# Substitutions in a minibinder against a DprA winged helix domain

An acidic helical surface interrupted by a small nonpolar patch presents a mixed chemical problem: a binder must cover the patch while leaving the nearby carboxylates either solvated or paired with positive charge. Such a site occurs on the target considered here, a DprA winged helix domain-containing protein. All structures and outcomes were computed rather than measured, so every effect on binding should be read as a prediction.

Target sequence: MDTTDYMILKAIADLRLASPRADQIATHVRLDAEELEARLGILEMEGYIRTRSGEDIPGVTLPGGIFAASITDRGRKALSGNRWQ

Starting binder sequence: NKVSKEEFIRVVIEEAIEKMKESGKASKEELEEFKKIRRKMEEEYSLEEQAKFVKPEDLDMLKRAADAGNPKLVLKTLRFLYKLIKREAEKEQ

Modelled complex:
Amino acid sequence: MDTTDYMILKAIADLRLASPRADQIATHVRLDAEELEARLGILEMEGYIRTRSGEDIPGVTLPGGIFAASITDRGRKALSGNRWQ
Amino acid sequence: NKVSKEEFIRVVIEEAIEKMKESGKASKEELEEFKKIRRKMEEEYSLEEQAKFVKPEDLDMLKRAADAGNPKLVLKTLRFLYKLIKREAEKEQ
């Protein structure tokens, strides 16, 4: 996990919502939509988050269809500081 | 043994696309999109330019998506790489 992925994961956790919306995450980390879409996909593939897709919500949904993400237990453990590089 | 950064980028992208083709997991439409993005990158930007802007960690994203057999994520990652190169190249103009 690189620094940018860590910042995304931390933003999802810090928003203190059950399932932060993609626009809220994008605003927090200030990333391009295509970069955020790709990185959320990687984080989900590796088990740090779960994404939600399939709804086209204007101003929210990313180009590949992701509209929200939530952190997993593995994601929370990755933020704990025993994984800091 | 040592591979130049330019050569490494070409190899990683080519291997990811070939892996998706050989796996049978990518649709014909996805394979065509991979080829289109790769062609745009090669036609619009020299390998030296690509190597200037693409970091090893960006390539690792692509490799991990391809190793997982995830063509949808390979496509998302290729689109990100193209946009990154384009954005950085435009900043220099």

The binder faced the target with helices 4 and 5. In each round, substitutions were made in the best design so far, termed the parent, and the variant was compared with it.

## The acidic edge beside helix 5

In round 1, the binder with K83→A was predicted to outbind the parent by a wide margin. The lysine had lain against target E34 and formed a salt bridge with it, whereas alanine kept the contact without the charge. The ion pair may not have repaid the cost of confining and partly desolvating a long side chain. The variant became the parent.

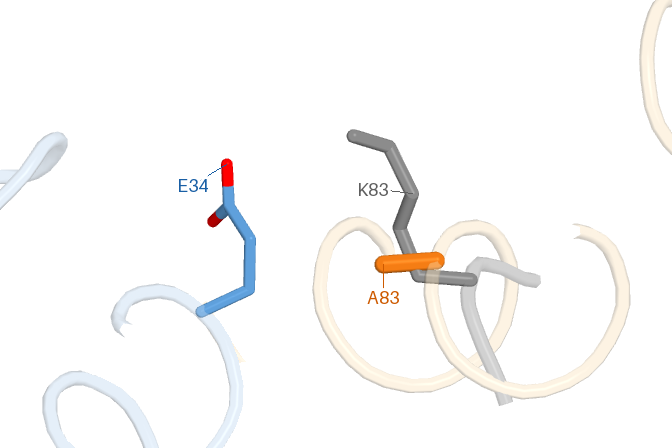
K83→A beside target E34, with the old side chain in gray, the new one in orange and the target in blue. Only one of the repeated predictions is pictured each time, with dashes for its possible hydrogen bonds; a bond that most other predictions lack is treated as absent in the text.

Round 2 modeled R87→K, which appeared to leave binding essentially unaffected. Lysine preserved the salt bridge to target D32 and also rested against that residue, suggesting that either cation could serve. The parent was kept.

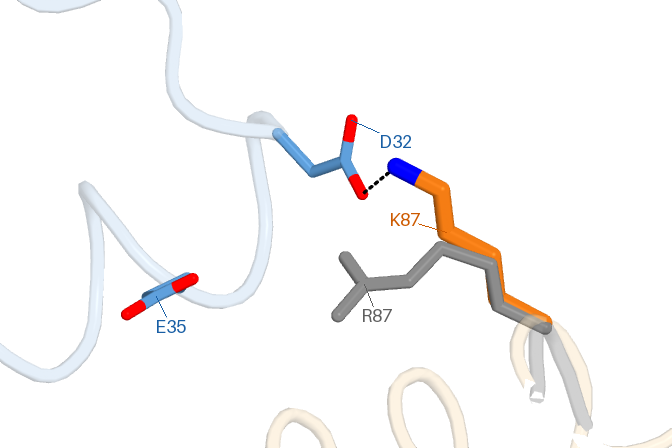
R87→K with target D32 and E35.

With R87→L in round 3, predicted binding stayed about where it was. Leucine contacted target D32 but could form no salt bridge, so the ion pair was probably worth little, or was offset by the new packing. R87 was retained.

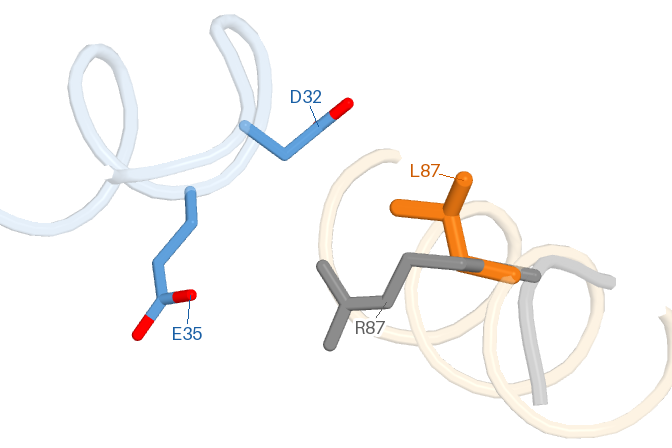
R87→L with target D32 and E35.

## Along the face of the target helix

According to the calculations in round 4, R64→Y appeared to compromise binding severely. The arginine, on helix 4, had formed a salt bridge with target E46, and the variant could not be placed reliably on the target. Loss of the charge, the bulk of a rigid ring, or both could have been responsible. The substitution was discarded.

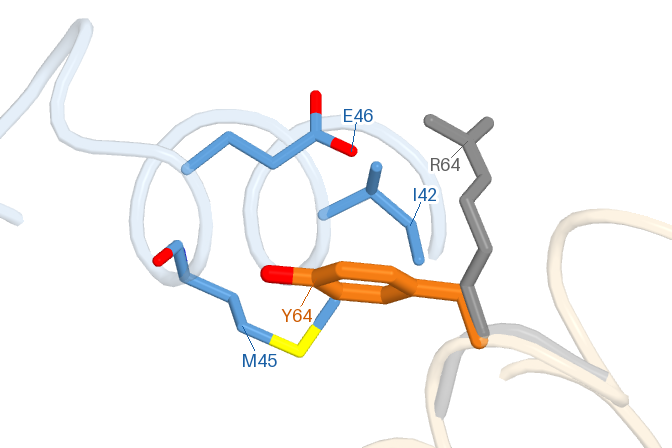
R64→Y overlaid on the parent's pose, with target I42, M45 and E46.

The binder with F80→L, in round 5, was predicted to fall far short of the parent and was dropped. On helix 5, the phenylalanine had covered target E35 and A38, but with leucine no dependable binding mode emerged. Because leucine is also nonpolar, the size or flat shape of the ring probably mattered beyond hydrophobicity alone.

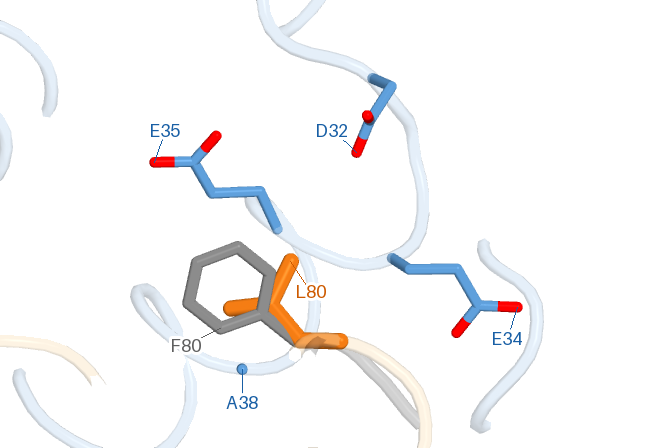
F80→L overlaid on the parent's pose, with target D32, E34, E35 and A38.

Modeled in round 6 was K76→Q, which appeared to impair binding. The helix 5 lysine had reached across target E37, A38 and the loop residue G64, pairing its charge with E37. Glutamine kept only a contact with E37, without the salt bridge. Reduced packing and lost charge were both plausible causes, and K76 was retained.

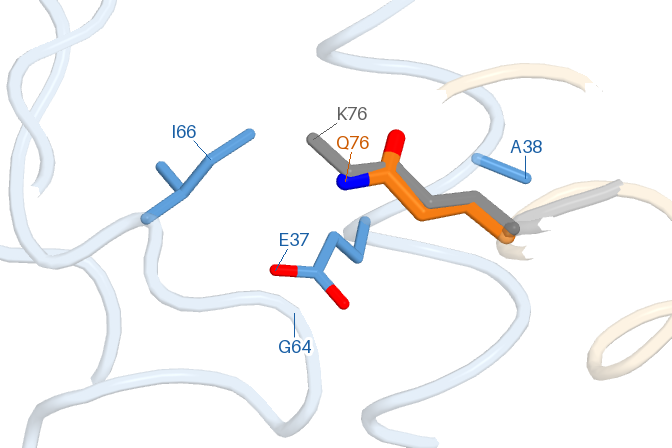
K76→Q with target E37, A38, G64 and I66.

For F80→K in round 7, predicted binding became much worse. The ring that had rested on target E35 and A38 was gone, and no convincing complex was obtained. Although lysine might seem to complement the neighboring glutamates, a flexible cation apparently could not replace a broad aromatic surface. The parent stood.

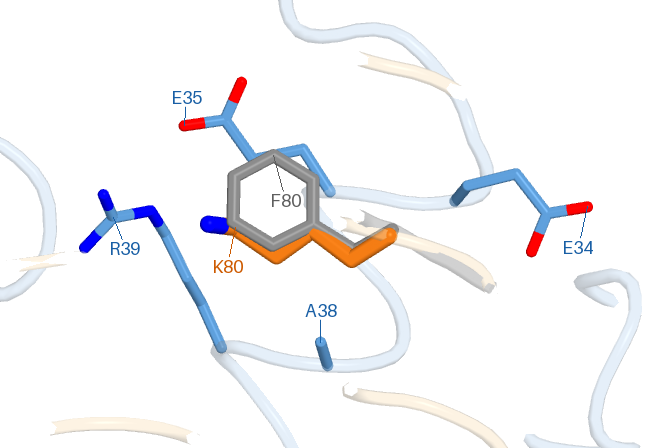
F80→K overlaid on the parent's pose, with target E34, E35, A38 and R39.

By the calculations of round 8, L73→P appeared to weaken binding, and it was not kept. Leucine, early in helix 5, had covered the nonpolar patch of target G41, I42 and M45, whereas proline reached only G41. Binder K76 lost its salt bridge to target E37, and binder F80 lost contact with target A38. Meanwhile, binder R64 gained a salt bridge to target D5, and K76 met target I66. These scattered changes suggested a shifted fit, perhaps because proline perturbed the helix.

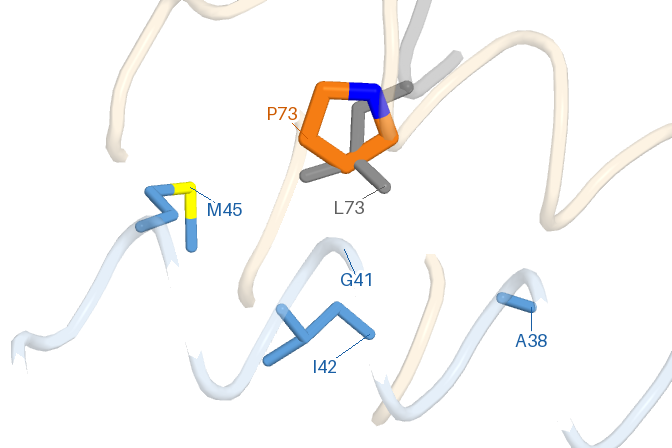
L73→P with target A38, G41, I42 and M45.

In round 9, the binder carrying D58→S, K76→Y and R79→A was predicted to underperform the parent. Serine removed a salt bridge between helix 4 and target R39. Tyrosine gave up the ion pair with target E37, although it kept the lysine's packing, reached target I66 and hydrogen-bonded to the backbone of target G64. Binder position 79 only grazed target E34 before and after. The new contacts apparently did not offset the losses, but no single substitution could be blamed, and none was adopted.

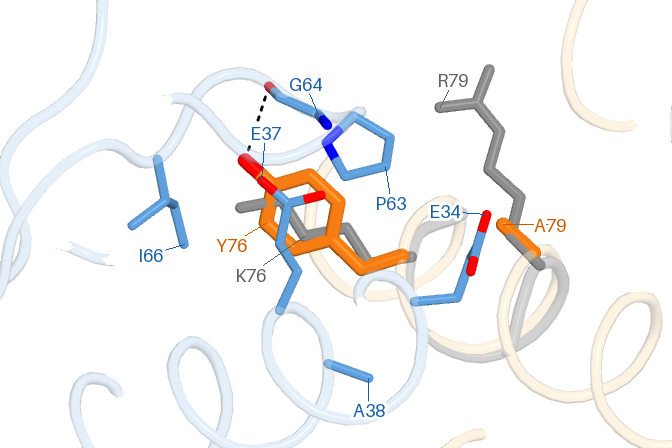
K76→Y and R79→A with target E34, E37, A38, P63, G64 and I66.

Round 10 modeled L73→Q, R79→E and F80→I together, and binding appeared greatly impaired. The binder found no well-defined position on the target. Glutamine put a polar group where leucine had covered target G41, I42 and M45, glutamate brought a like charge near target E34, and isoleucine removed the ring from target E35 and A38. Any of these could have contributed, and the set was rejected.

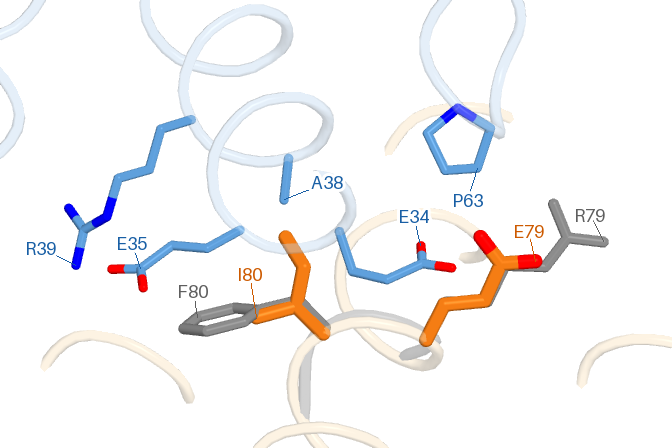
F80→I and R79→E overlaid on the parent's pose, with target E34, E35, A38, R39 and P63.

## The periphery and the nonpolar patch

As for E92→A in round 11, computed binding remained about the same. Near the end of helix 5, neither glutamate nor alanine made a persistent contact with the target, consistent with a position outside the interface. The parent was unchanged.

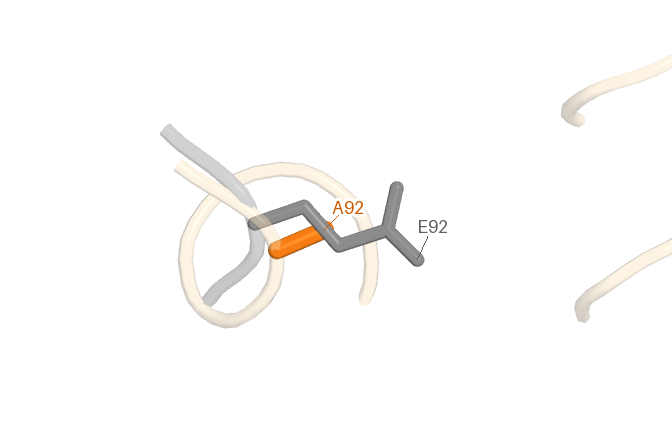
E92→A, with no target residue near enough to be drawn.

In the round 12 calculations, T77→V appeared to boost binding, and the variant became the parent. Both side chains only brushed target A38 from helix 5, so the contacts did not explain the gain. Valine replaces the threonine hydroxyl with a methyl group at nearly the same size, which may have suited the nonpolar stripe between binder L73 and F80.

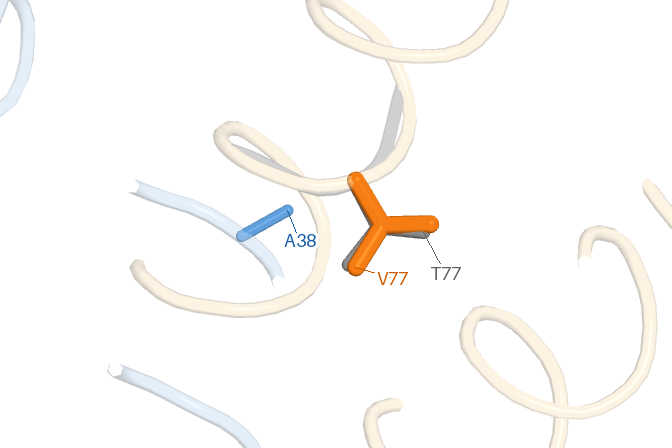
T77→V with target A38.

The binder with L73→R, in round 13, was predicted to bind far more weakly than the parent. Leucine had fitted against target G41, I42 and M45, whereas the arginine variant yielded no trustworthy arrangement of the two proteins. A large charged group is costly to bury, and these three residues offered no countercharge, which probably accounted for the loss. The variant was set aside.

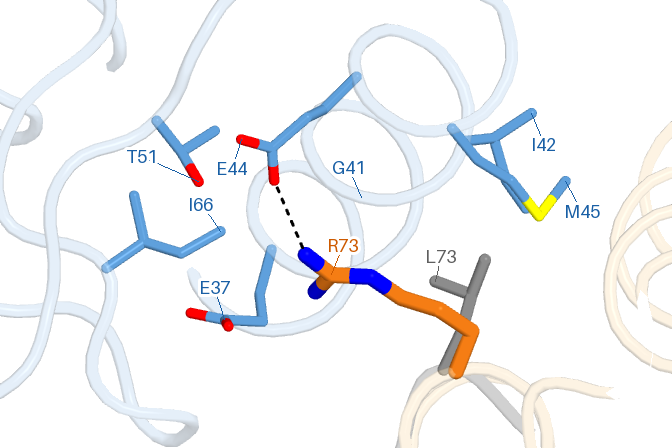
L73→R with target E37, G41, I42, E44, M45, T51 and I66.

The combination modeled in round 14, F8→A, E57→S and L73→V, appeared to enhance binding. Position 8, on binder helix 1, had no lasting target contact in either form, and serine on helix 4 gave up the glutamate's marginal approach to target D2. Valine still covered target G41, I42 and M45. The binder loop residue N70 now met target M45, while binder D58 lost its salt bridge to target R39. A closer fit around the smaller valine or reduced repulsion near D2 might have helped, but the effects were not separated. All three substitutions were carried forward.

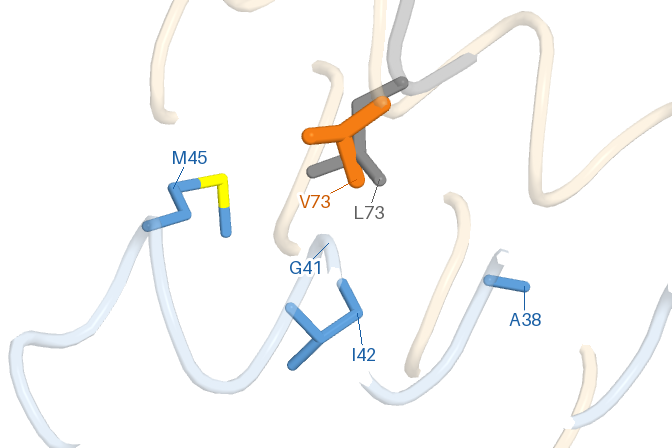
L73→V with target A38, G41, I42 and M45.

## The joint surface of helices 4 and 5

With M61→F, R64→K and A83→L in round 15, predicted binding deteriorated sharply. In the parent, M61 had nestled against target A38, R39 and I42, R64 had paired with target E46, and A83 had touched target E34. The variant had no reliable bound geometry. The two enlarged side chains may have crowded the interface, or lysine may have paired less well than arginine. The parent was kept.

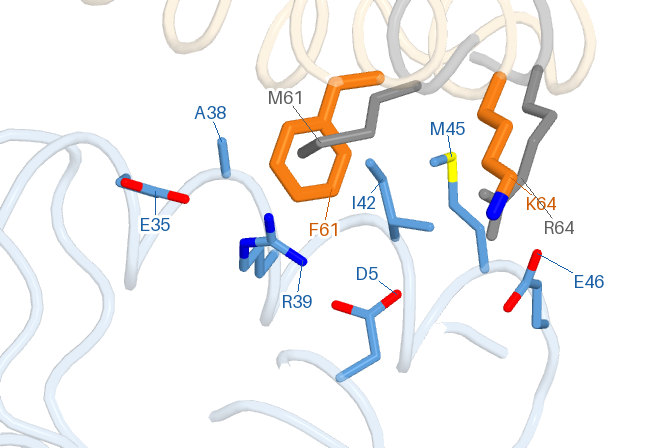
M61→F and R64→K with target D5, E35, A38, R39, I42, M45 and E46.

As computed in round 16, A68→L, K76→I and F80→R appeared to compromise binding heavily. The original residues had contacted the target at M45, at E37 and A38, and at E34, E35 and A38, respectively. No credible complex remained for comparison. Loss of the F80 ring was a likely contributor given rounds 5 and 7, so little could be inferred about the other two substitutions. None was retained.

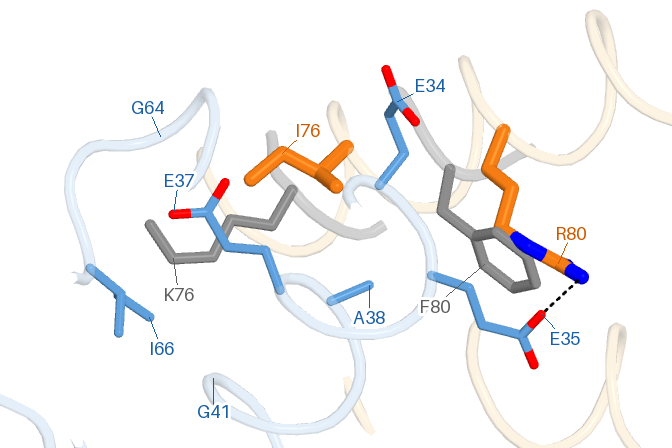
K76→I and F80→R with target E34, E35, E37, A38, G41, G64 and I66.

In round 17, the binder with R64→K, A65→I and F80→I was predicted to perform far below the parent and was discarded. The set altered the partner of target E46, enlarged an alanine that had only skimmed target I42 and M45, and removed the ring over target E34, E35 and A38. The binder's placement became uncertain. The result again agreed with a preference for phenylalanine, without isolating it.

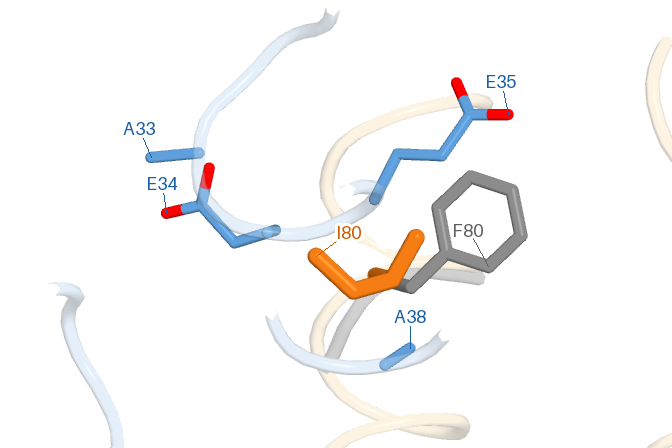
F80→I overlaid on the parent's pose, with target A33, E34, E35 and A38.

Round 18 modeled I37→L, L59→V and K76→A, which together appeared to leave binding about unchanged, so the parent stood. Binder positions 37 (helix 2) and 59 (helix 4) made no sustained target contact before or after. Alanine still touched target E37 and A38 without the salt bridge, and binder M61 lost contact with target I42. Unless the accompanying substitutions compensated, the K76 charge was dispensable in this parent. The penalty for glutamine in round 6 may therefore have reflected its lost contact with A38, which alanine preserved.

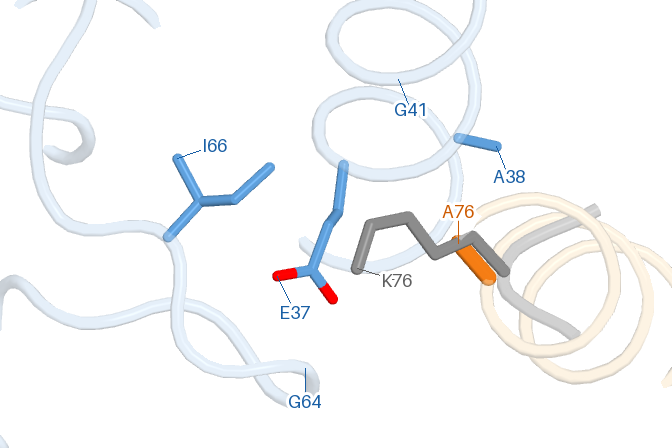
K76→A with target E37, A38, G41, G64 and I66.

## The interface as a whole

The best design was the product of round 14, carrying F8→A, E57→S, L73→V, T77→V and K83→A. It was predicted to bind far better than the starting design, and its interface was modeled with confidence.

Final binder sequence: NKVSKEEAIRVVIEEAIEKMKESGKASKEELEEFKKIRRKMEEEYSLEEQAKFVKPSDLDMLKRAADAGNPKVVLKVLRFLYALIKREAEKEQ

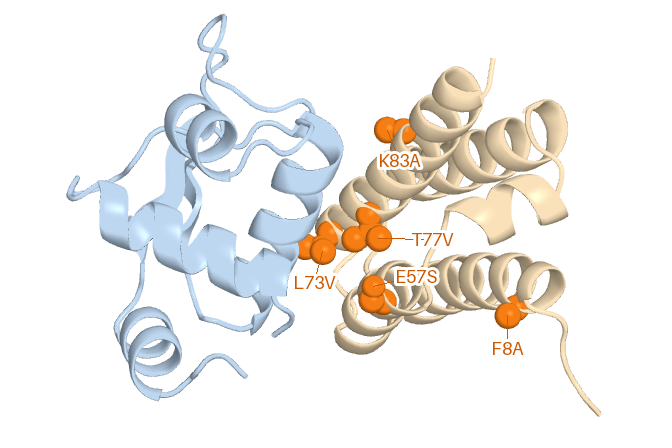
The final complex, with the target in pale blue, the binder in pale orange and side chains that differ from the start as orange spheres.

The predictions favored a nonpolar binder face despite the acidity of the site. The clearest preferences were phenylalanine at binder position 80, over target E34, E35 and A38, and leucine or valine at position 73, against target G41, I42 and M45. Alanine was preferred to lysine at position 83, and valine to threonine at 77. Binder M61, A68 and N70 completed the packing, although none was varied alone.

Among the binder's charged residues, the predictions supported keeping R64 opposite target E46, although only tyrosine was tried there in isolation. The salt bridges from positions 58, 76, 83 and 87 could each be lost in at least one variant without a net predicted penalty. The models disfavored every tested replacement of F80, proline or arginine at 73, tyrosine at 64 and glutamine at 76. Overall, they favored well-fitted nonpolar side chains along the target helix over pairing every available carboxylate.